User: How does this starting nanobody sit on its target, a CheW-like domain-containing protein from an unclassified Clostridium?

Target: MNREKEGCRMEIETARELLCFSSDGAYYAVDFLDIVEICIHIRLQFVPRQPEHFCGVFYYKGMIVPVVRLGGRREEMPDGNATVLVVKGKPDLFGILLPGSPWMESVEEKHLAKDHSGAVIPERWAAKGIYWKHDRMICLLDIDRSKEMLSADVRI

Starting design: QVQLVESGGGLVQAGGSLRLSCAASGFTGTINVMGWYRQAPGKEREFVAAISSSIGFTYYADSVKGRFTISRDNAKNTVYLQMNSLKPEDTAVYYCAVRARDRGSRGLRYKYWGQGTQVTVSS

The predicted pose of the binder on its target:
């Protein structure tokens, strides 16, 4: 289906490329523009006395990057073979542990439902809204707000 | 006007290579994402690869990872798709896609599509 016939006419309609993934039976997404890198085969360095959602740290281009999971289950931690989604933040980067293979979706901004009261949003995470795609409810994470909420618990 | 001009498609034998190009012009603001999608007959359009303009982050569909390489030339607002080790399953119309902000859009970003270029991989 051709979605854009006239080309340069600027409307309030927008589109997003979303990197989607599943976690604990729910679906989540991060805007492609919030992504710095997907790092594979990462060995996380454990840091004791951290909140349940904290997975550890790793070196990334001369920086120490904290890594978090969406759920609170520690037994899911990979030993030396983590895949980490590094996301853009200010002033520092952080990583999200990817539990499985992600995929890309292209969605229109007008289809973002801002009322996400029915979505499963993990503790200390914020959402921008939800999309329905192929009968799946996909929760678009708010990276900036989630970073603030997560950082309040991880003080090093 | 905004234009996306794809080129480089054609007929190639399995195992061969092609390089697609997409030149973007007429944008008054910032191009944020450039990428490729494809649509085979009777199938829905599917994602192939994307690259961010600011950081250069690349992402590939599993079906092409290791065989295709996306790259860009920001000075020319051009994105490339180097397709190696082509298989008959890669036969499709390949569409360039761009997500960009117009200068007056107040941060809104629109997605634009090219007209497509045919890639046919014969056995």
């Amino acid at each position: 289906m051709n979605r854009e016939k006239e080309g340069c006419r600027m409307e309030i309609e927008t589109a997003r490329e979303l990197l989607c993934f599943s976690s604990d039976g729910a679906y989540y997404a991060v805007d492609f523009l919030d992504i710095v890198e997907i790092c594979i085969h990462i060995r996380l360095q454990f840091v004791p006395r951290q909140p349940e959602h904290f997975c550890g740290v790793f070196y990334y281009k001369g920086m120490i990057v904290p890594v978090v999971r969406l759920g609170g289950r520690r037994e899911e931690m990979p030993d030396g073979n983590a895949t980490v989604l590094v996301v853009k933040g200010k002033p520092d980067l952080f990583g999200i542990l990817l539990p499985g293979s992600p995929w890309m979706e292209s969605v229109e901004e007008k289809h973002l439902a801002k009322d996400h009261s029915g979505a499963v949003i993990p503790e200390r995470w914020a959402a921008k809204g939800i999309y329905w795609k192929h009968d799946r409810m996909i929760c678009l994470l708010d990276i900036d707000r989630s970073k603030e909420m997560l950082s309040a618990d991880v003080r090093i | 006007q905004v234009q996306l001009v794809e080129s480089g498609g054609g007929l190639v034998q399995a195992g061969g290579s092609l390089r697609l190009s997409c030149a973007a012009s007429g944008f008054t603001g910032t191009i944020n994402v450039m990428g490729w999608y494809r649509q085979a007959p009777g199938k829905e359009r599917e994602f192939v690869a994307a690259i961010s303009s600011s950081i250069g982050f690349t992402y590939y569909a599993d079906s092409v990872k290791g065989r295709f390489t996306i790259s860009r030339d920001n000075a020319k607002n051009t994105v490339y798709l180097q397709m190696n080790s082509l298989k008959p399953e890669d036969t499709a119309v390949y569409y360039c896609a761009v997500r960009a902000r117009d200068r007056g859009s107040r941060g809104l970003r629109y997605k634009y599509w090219g007209q497509g270029t045919q890639v046919t991989v014969s056995s």

Advisor: The structures and binding outcomes here are all computed predictions, not laboratory measurements. Numbering is sequential along each chain, not an antibody scheme.

The binder's CDR2 covers a largely hydrophobic patch, with Phe57 and Tyr59 both against the target's Phe32 and Ile38. CDR3 lies along the target's Met10 to Glu17 stretch, where binder Arg99 and Lys111 form salt bridges with Glu17. Each variant is compared with the incumbent, the best design so far.

User: What does F57R+Y110R+Y112L do?

Advisor: Binder Phe57 rests on target Phe32 and Ile35 through Ile38, Tyr110 on target Met10 and Ile12, and Tyr112 on that same methionine. Computed binding goes down sharply, and no reliable pose emerges. Losing so much aromatic packing is a likely cause, though no single change can be blamed.

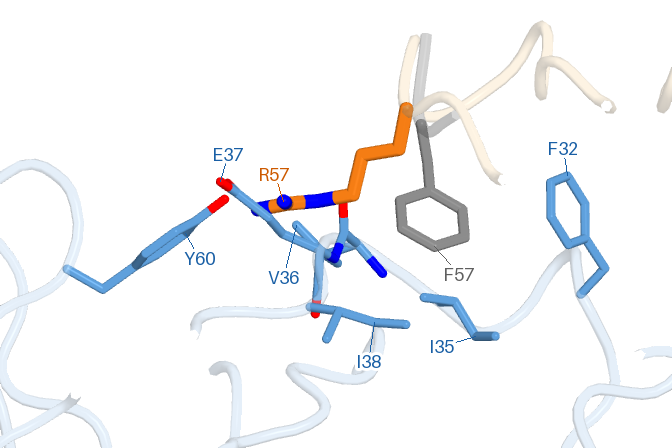
F57R is laid onto the earlier pose, with the old side chain gray, the new one orange and target residues, including Phe32 and Ile38, blue. Here and below, any dashes link polar atoms that lie close in one sampled model; a bond that most other predictions lack is treated as absent in the text.

User: And Y59W?

Advisor: Binder Tyr59 sits among target Leu19, Phe32, Ile38, Pro102 and Met104, hydrogen bonding to the Pro102 backbone. With tryptophan, computed binding goes far down. The binder has no dependable placement, perhaps because the larger ring fits poorly and lacks the hydroxyl.

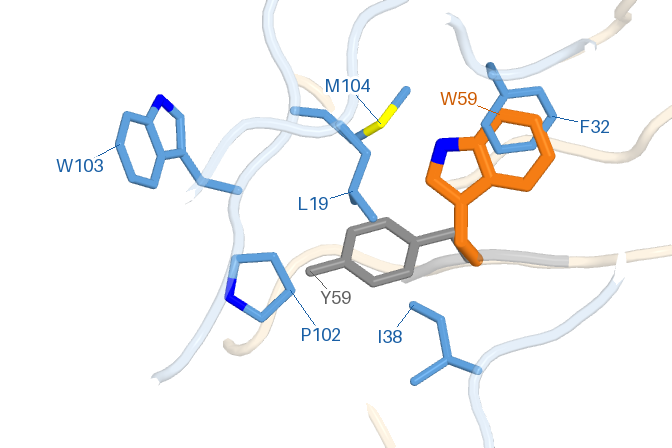
Y59W is overlaid on the earlier pose near target Leu19, Phe32 and Pro102.

User: What about K111R?

Advisor: Besides pairing with target Glu17, the lysine touches target Ala15 and hydrogen bonds to Ser106. Computed binding goes up, making this the incumbent. Arginine keeps the Ala15 and Ser106 contacts, but forms its salt bridge and a backbone hydrogen bond with target Glu13. Its broader charged group probably suits this acidic area, and binder Tyr110 and Tyr112 gain packing too.

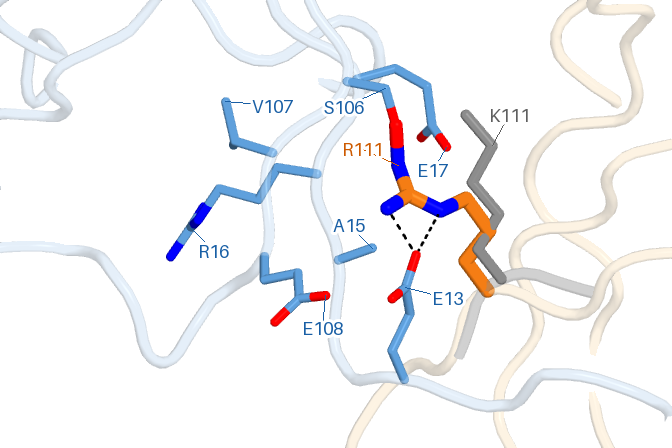
K111R is shown with target Glu13, Ala15, Glu17 and Ser106.

User: How does R109D fare?

Advisor: The binder's Arg109 leans on target Leu33. Reversing its charge sends computed binding up, and the change is kept. Asp109 makes a backbone hydrogen bond with target Ala15, while binder Arg99 gives up its own bond there. Binder Tyr37 also gains one to target Ser106. The benefit may come from CDR3 lying better along the target strand.

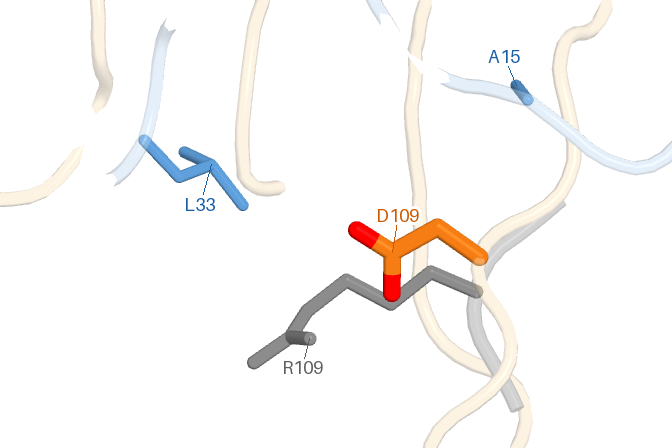
R109D appears beside target Ala15 and Leu33.

User: What happens with A50F+I51Y+R111S?

Advisor: Binder Ala50 contacts target Phe32, which binder Ile51 only grazes. Arg111 now pairs with target Glu13 and Glu17 and bonds to the target backbone at Glu13, Arg16 and Val107. Computed binding drops steeply, leaving no trustworthy pose. Crowding by the new rings, loss of the arginine, or both could be responsible.

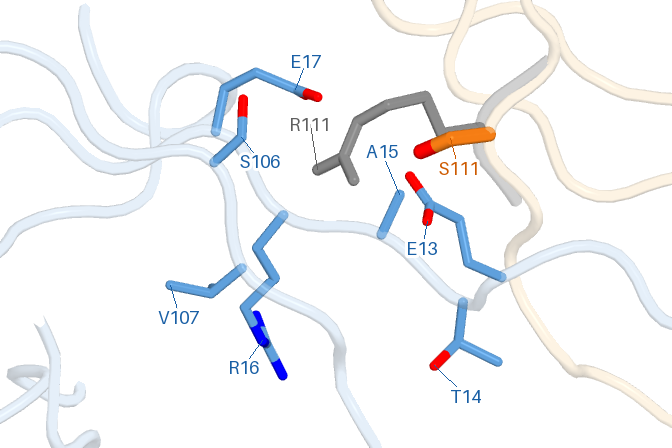
R111S is laid onto the earlier pose by target Glu13, Glu17 and Val107.

User: And N32A?

Advisor: Asn32, in the binder's CDR1, lies against target Leu33. Computed binding hardly moves, so the incumbent stays. Alanine still reaches that leucine, suggesting that the amide adds little.

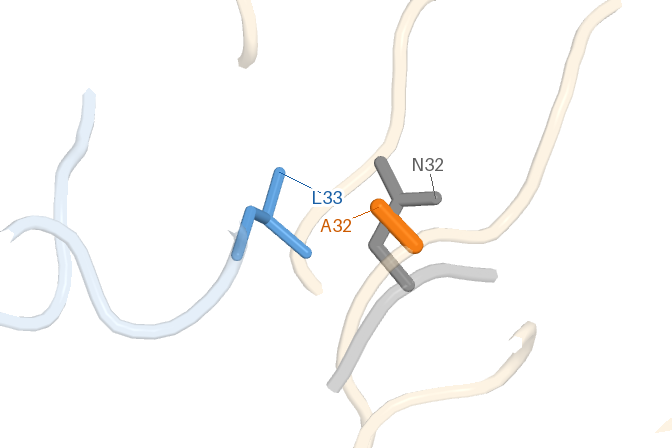
N32A is shown next to target Leu33.

User: What does R111D do?

Advisor: It replaces the arginine bridging target Glu13 and Glu17. Computed binding goes down a long way. Aspartate retains the backbone bond to Glu13 and the contact with target Ala15, but loses the salt bridges and puts negative charge near Glu17. Binder Tyr37 also loses its hydrogen bond. Attraction has probably turned into repulsion.

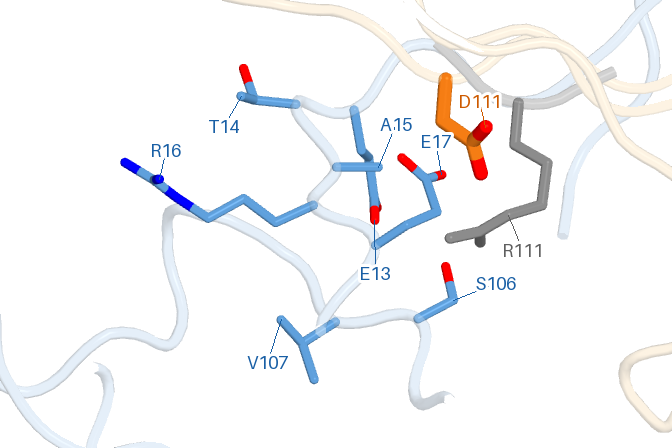
R111D is drawn with target Glu13, Ala15 and Glu17.

User: How about S54D+D102R+L108I?

Advisor: Binder Ser54 just brushes target Lys88, Asp102 has no lasting partner, and Leu108 skims target Thr14 and Glu109. Computed binding goes up, and all three changes join the incumbent. Asp54 forms a salt bridge with target Lys88, Ile108 settles against target Thr14, and Arg102 still lacks a steady contact. Either new interaction could help, but this variant cannot separate them.

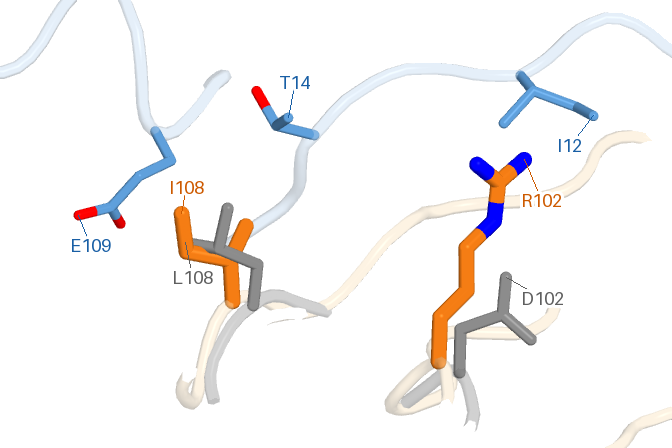
L108I and D102R are shown with target Ile12, Thr14 and Glu109.

User: What comes of I51M?

Advisor: The isoleucine has only glancing contact with target Phe32. Computed binding stays about level, and the change is not kept. Methionine is just as peripheral, so its extra reach apparently goes unused.

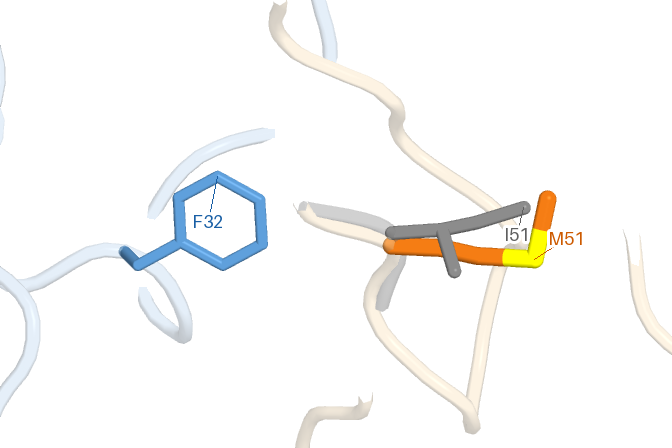
I51M appears near target Phe32.

User: And F57Y?

Advisor: The binder's ring spans target Phe32 and Ile35 through Ile38. Adding a hydroxyl takes computed binding down. Tyrosine no longer contacts Ile38, and binder Ser52 comes away from target Phe32. The polar tip may nudge the ring out of a close hydrophobic fit.

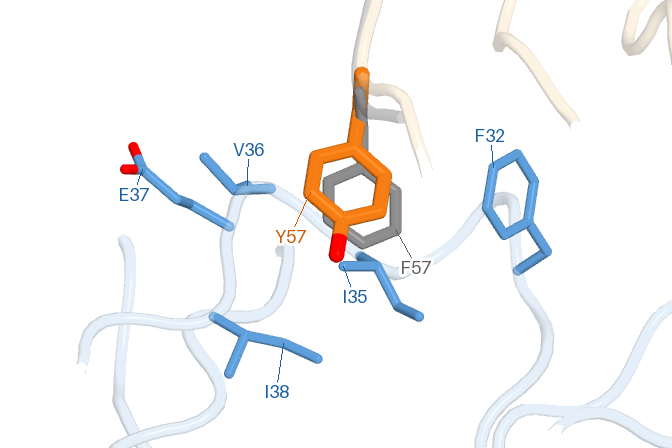
F57Y is shown against target Phe32 and Ile35 through Ile38.

User: What about I51V?

Advisor: This shortens the side chain at the fringe of target Phe32. Computed binding is essentially unchanged, and the incumbent stands. Valine makes the same faint contact as isoleucine and methionine, so the position seems tolerant of such nonpolar swaps.

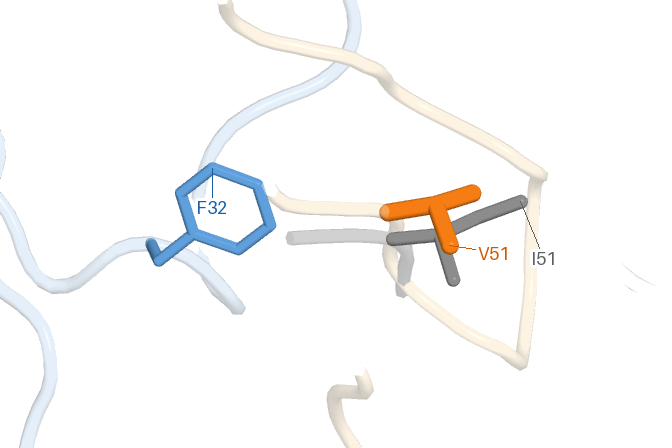
I51V is drawn beside target Phe32.

User: How does Y59V do?

Advisor: In the incumbent, the tyrosine touches target Leu19, Phe32, Ile38 and Met104 and bonds to the Pro102 backbone. Computed binding goes down. Valine holds on to only Phe32 and Met104. It is probably too short to fill the site, and its side chain cannot hydrogen bond.

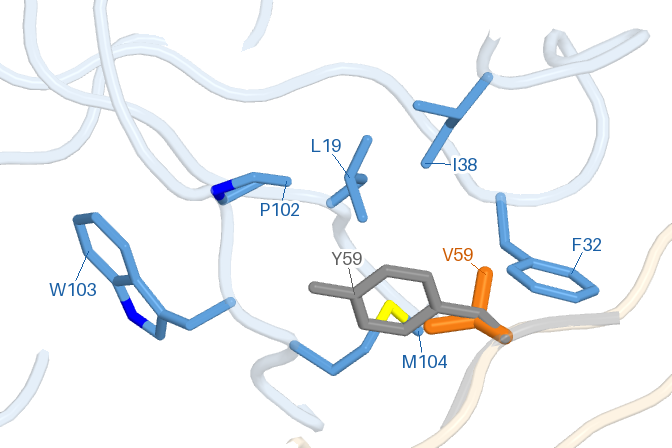
Y59V appears among target Leu19, Phe32, Ile38, Pro102 and Met104.

User: What happens with D54N?

Advisor: Binder Asp54 is paired with target Lys88. Removing its charge leaves computed binding much the same, and aspartate stays. Asparagine merely brushes target Leu33 and Lys88, so the salt bridge appears dispensable and is unlikely to explain the gain from S54D+D102R+L108I by itself.

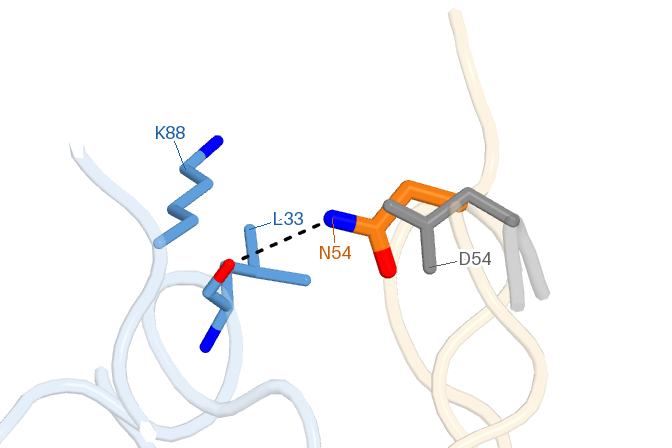
D54N is shown with target Leu33 and Lys88.

User: And F57V+D109Y+R111A?

Advisor: Binder Phe57 covers the patch around target Phe32, Asp109 bonds to target Ala15, and Arg111 engages target Glu13, Glu17 and Ser106. Computed binding falls heavily. Val57 misses target Glu37 and Ile38, Tyr109 trades the backbone bond for contact with target Leu33, and Ala111 scarcely reaches target Ile12 and Ala15. Both loops seem to lose their hold, with each change's share unknown.

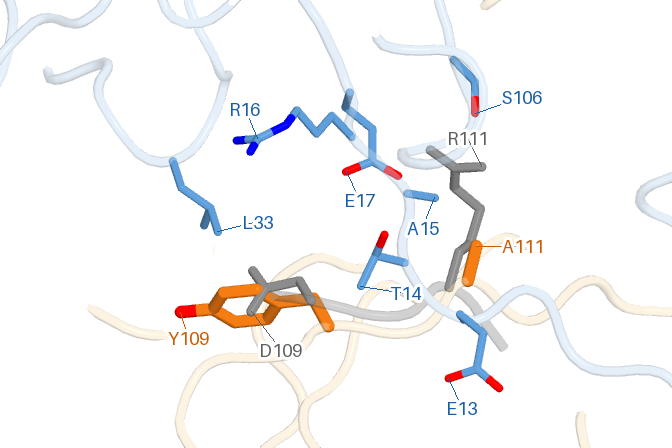
R111A and D109Y are drawn with target Glu13, Ala15, Glu17 and Leu33.

User: What does R99Q+Y110N+R111G do?

Advisor: Binder Arg99 pairs with target Glu17 and Asp31, Tyr110 lies along target Ile12 to Thr14, and Arg111 bridges target Glu13 and Glu17. Here computed binding goes far down. The replacements all make only faint contacts, though binder Tyr37 gains a hydrogen bond to target Glu17. The combined loss of charge pairing and packing probably loosens CDR3.

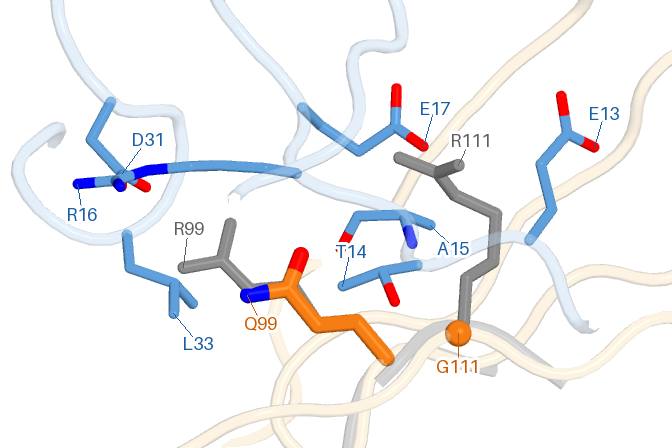
R111G and R99Q appear with target Glu13, Glu17 and Asp31.

User: How about Y59L?

Advisor: This replaces the ring that reaches target Ile38 and bonds to the Pro102 backbone. Computed binding goes down. Leucine touches target Leu19, Phe32 and Met104 but loses those other interactions, and binder Ser52 leaves target Phe32. Together with valine and tryptophan, this suggests that the site favors tyrosine's shape and hydroxyl over hydrophobicity alone.

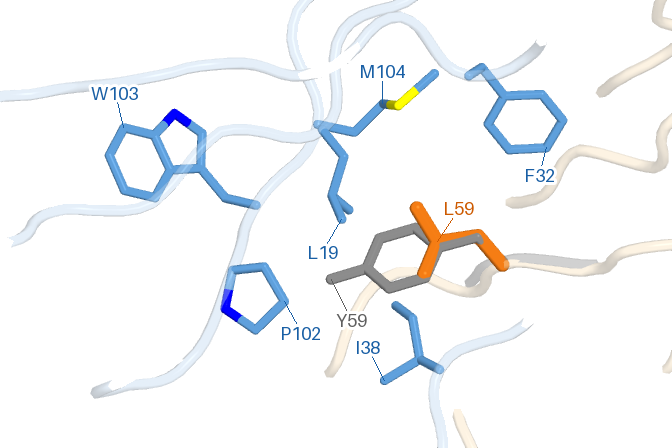
Y59L is shown among target Leu19, Phe32, Ile38 and Met104.

User: What about R99P?

Advisor: Binder Arg99 has salt bridges to target Glu17 and Asp31 and touches Leu33, but sits near the target's like-charged Arg16. Computed binding holds roughly steady, so the incumbent remains. The pose shifts: proline lies against target Ala15 to Glu17 with a backbone bond to Ala15, and binder Arg101 gains one to target Glu13. These contacts may offset the lost salt bridges.

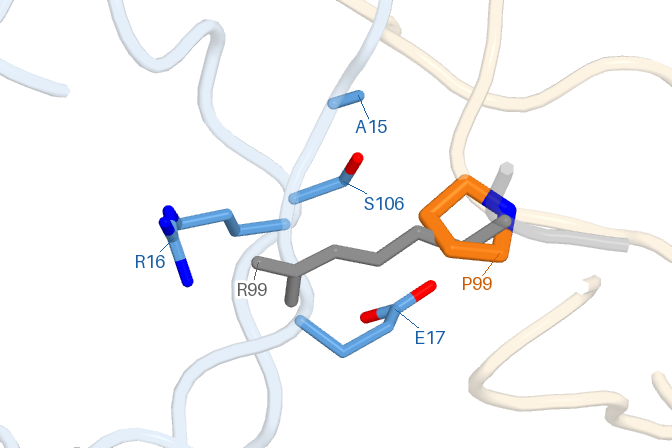
R99P is shown with the old binder laid onto the new pose, near target Ala15, Arg16 and Glu17.

User: And R99K?

Advisor: The arginine it replaces reaches both Glu17 and Asp31 on the target. With lysine, computed binding goes down. Of those salt bridges only the one to Glu17 survives, and binder Tyr59, Tyr110 and Arg111 lose contacts with target Phe32, Thr14 and Val107, respectively. Lysine seems to offer neither arginine's span nor proline's compensating backbone bonds.

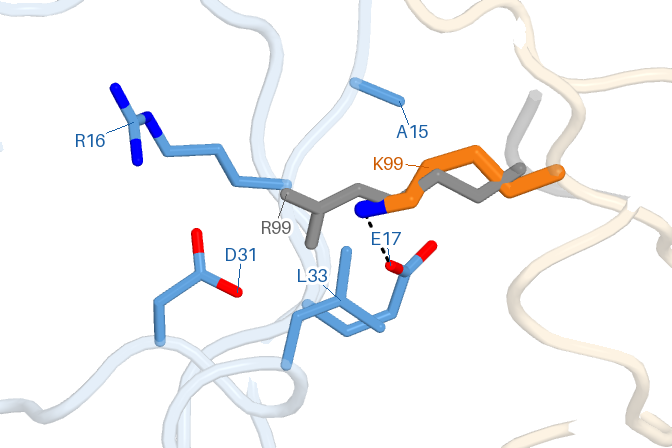
R99K is drawn with target Ala15, Glu17 and Asp31.

User: Which design comes out best overall?

Advisor: The incumbent carrying S54D+D102R+L108I+R109D+K111R does. Its computed binding is far above the starting design's, and its interface is predicted with confidence.

Final design: QVQLVESGGGLVQAGGSLRLSCAASGFTGTINVMGWYRQAPGKEREFVAAISSDIGFTYYADSVKGRFTISRDNAKNTVYLQMNSLKPEDTAVYYCAVRARRRGSRGIDYRYWGQGTQVTVSS

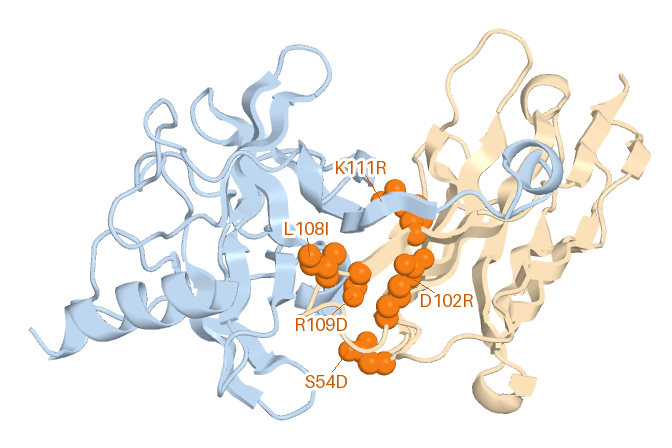
The whole complex shows the target in pale blue and the binder in pale orange, with side chains that differ from the start as orange spheres.

User: What does this target want from a binder?

Advisor: The predictions favor two anchors. One is a closely fitted aromatic pair in CDR2: phenylalanine at 57 across target Phe32 and Ile35 through Ile38, and tyrosine at 59 reaching the target's Pro102 backbone. The other is CDR3 running along the target strand, with arginine at 111 engaging target Glu13 and Glu17, and aspartate at 109 bonding through its backbone to target Ala15. Binder Ile108, Tyr110 and Tyr112 add packing, though no variant isolates their value.

At binder position 99, arginine does better than lysine, while proline does about as well as arginine in a shifted pose. Positions 32, 51 and 54 tolerate modest swaps. The predictions argue against a hydroxyl on the ring at 57, tryptophan or smaller aliphatic residues at 59, and negative charge at 111, and every combination that strips the arginine from 111 fares poorly.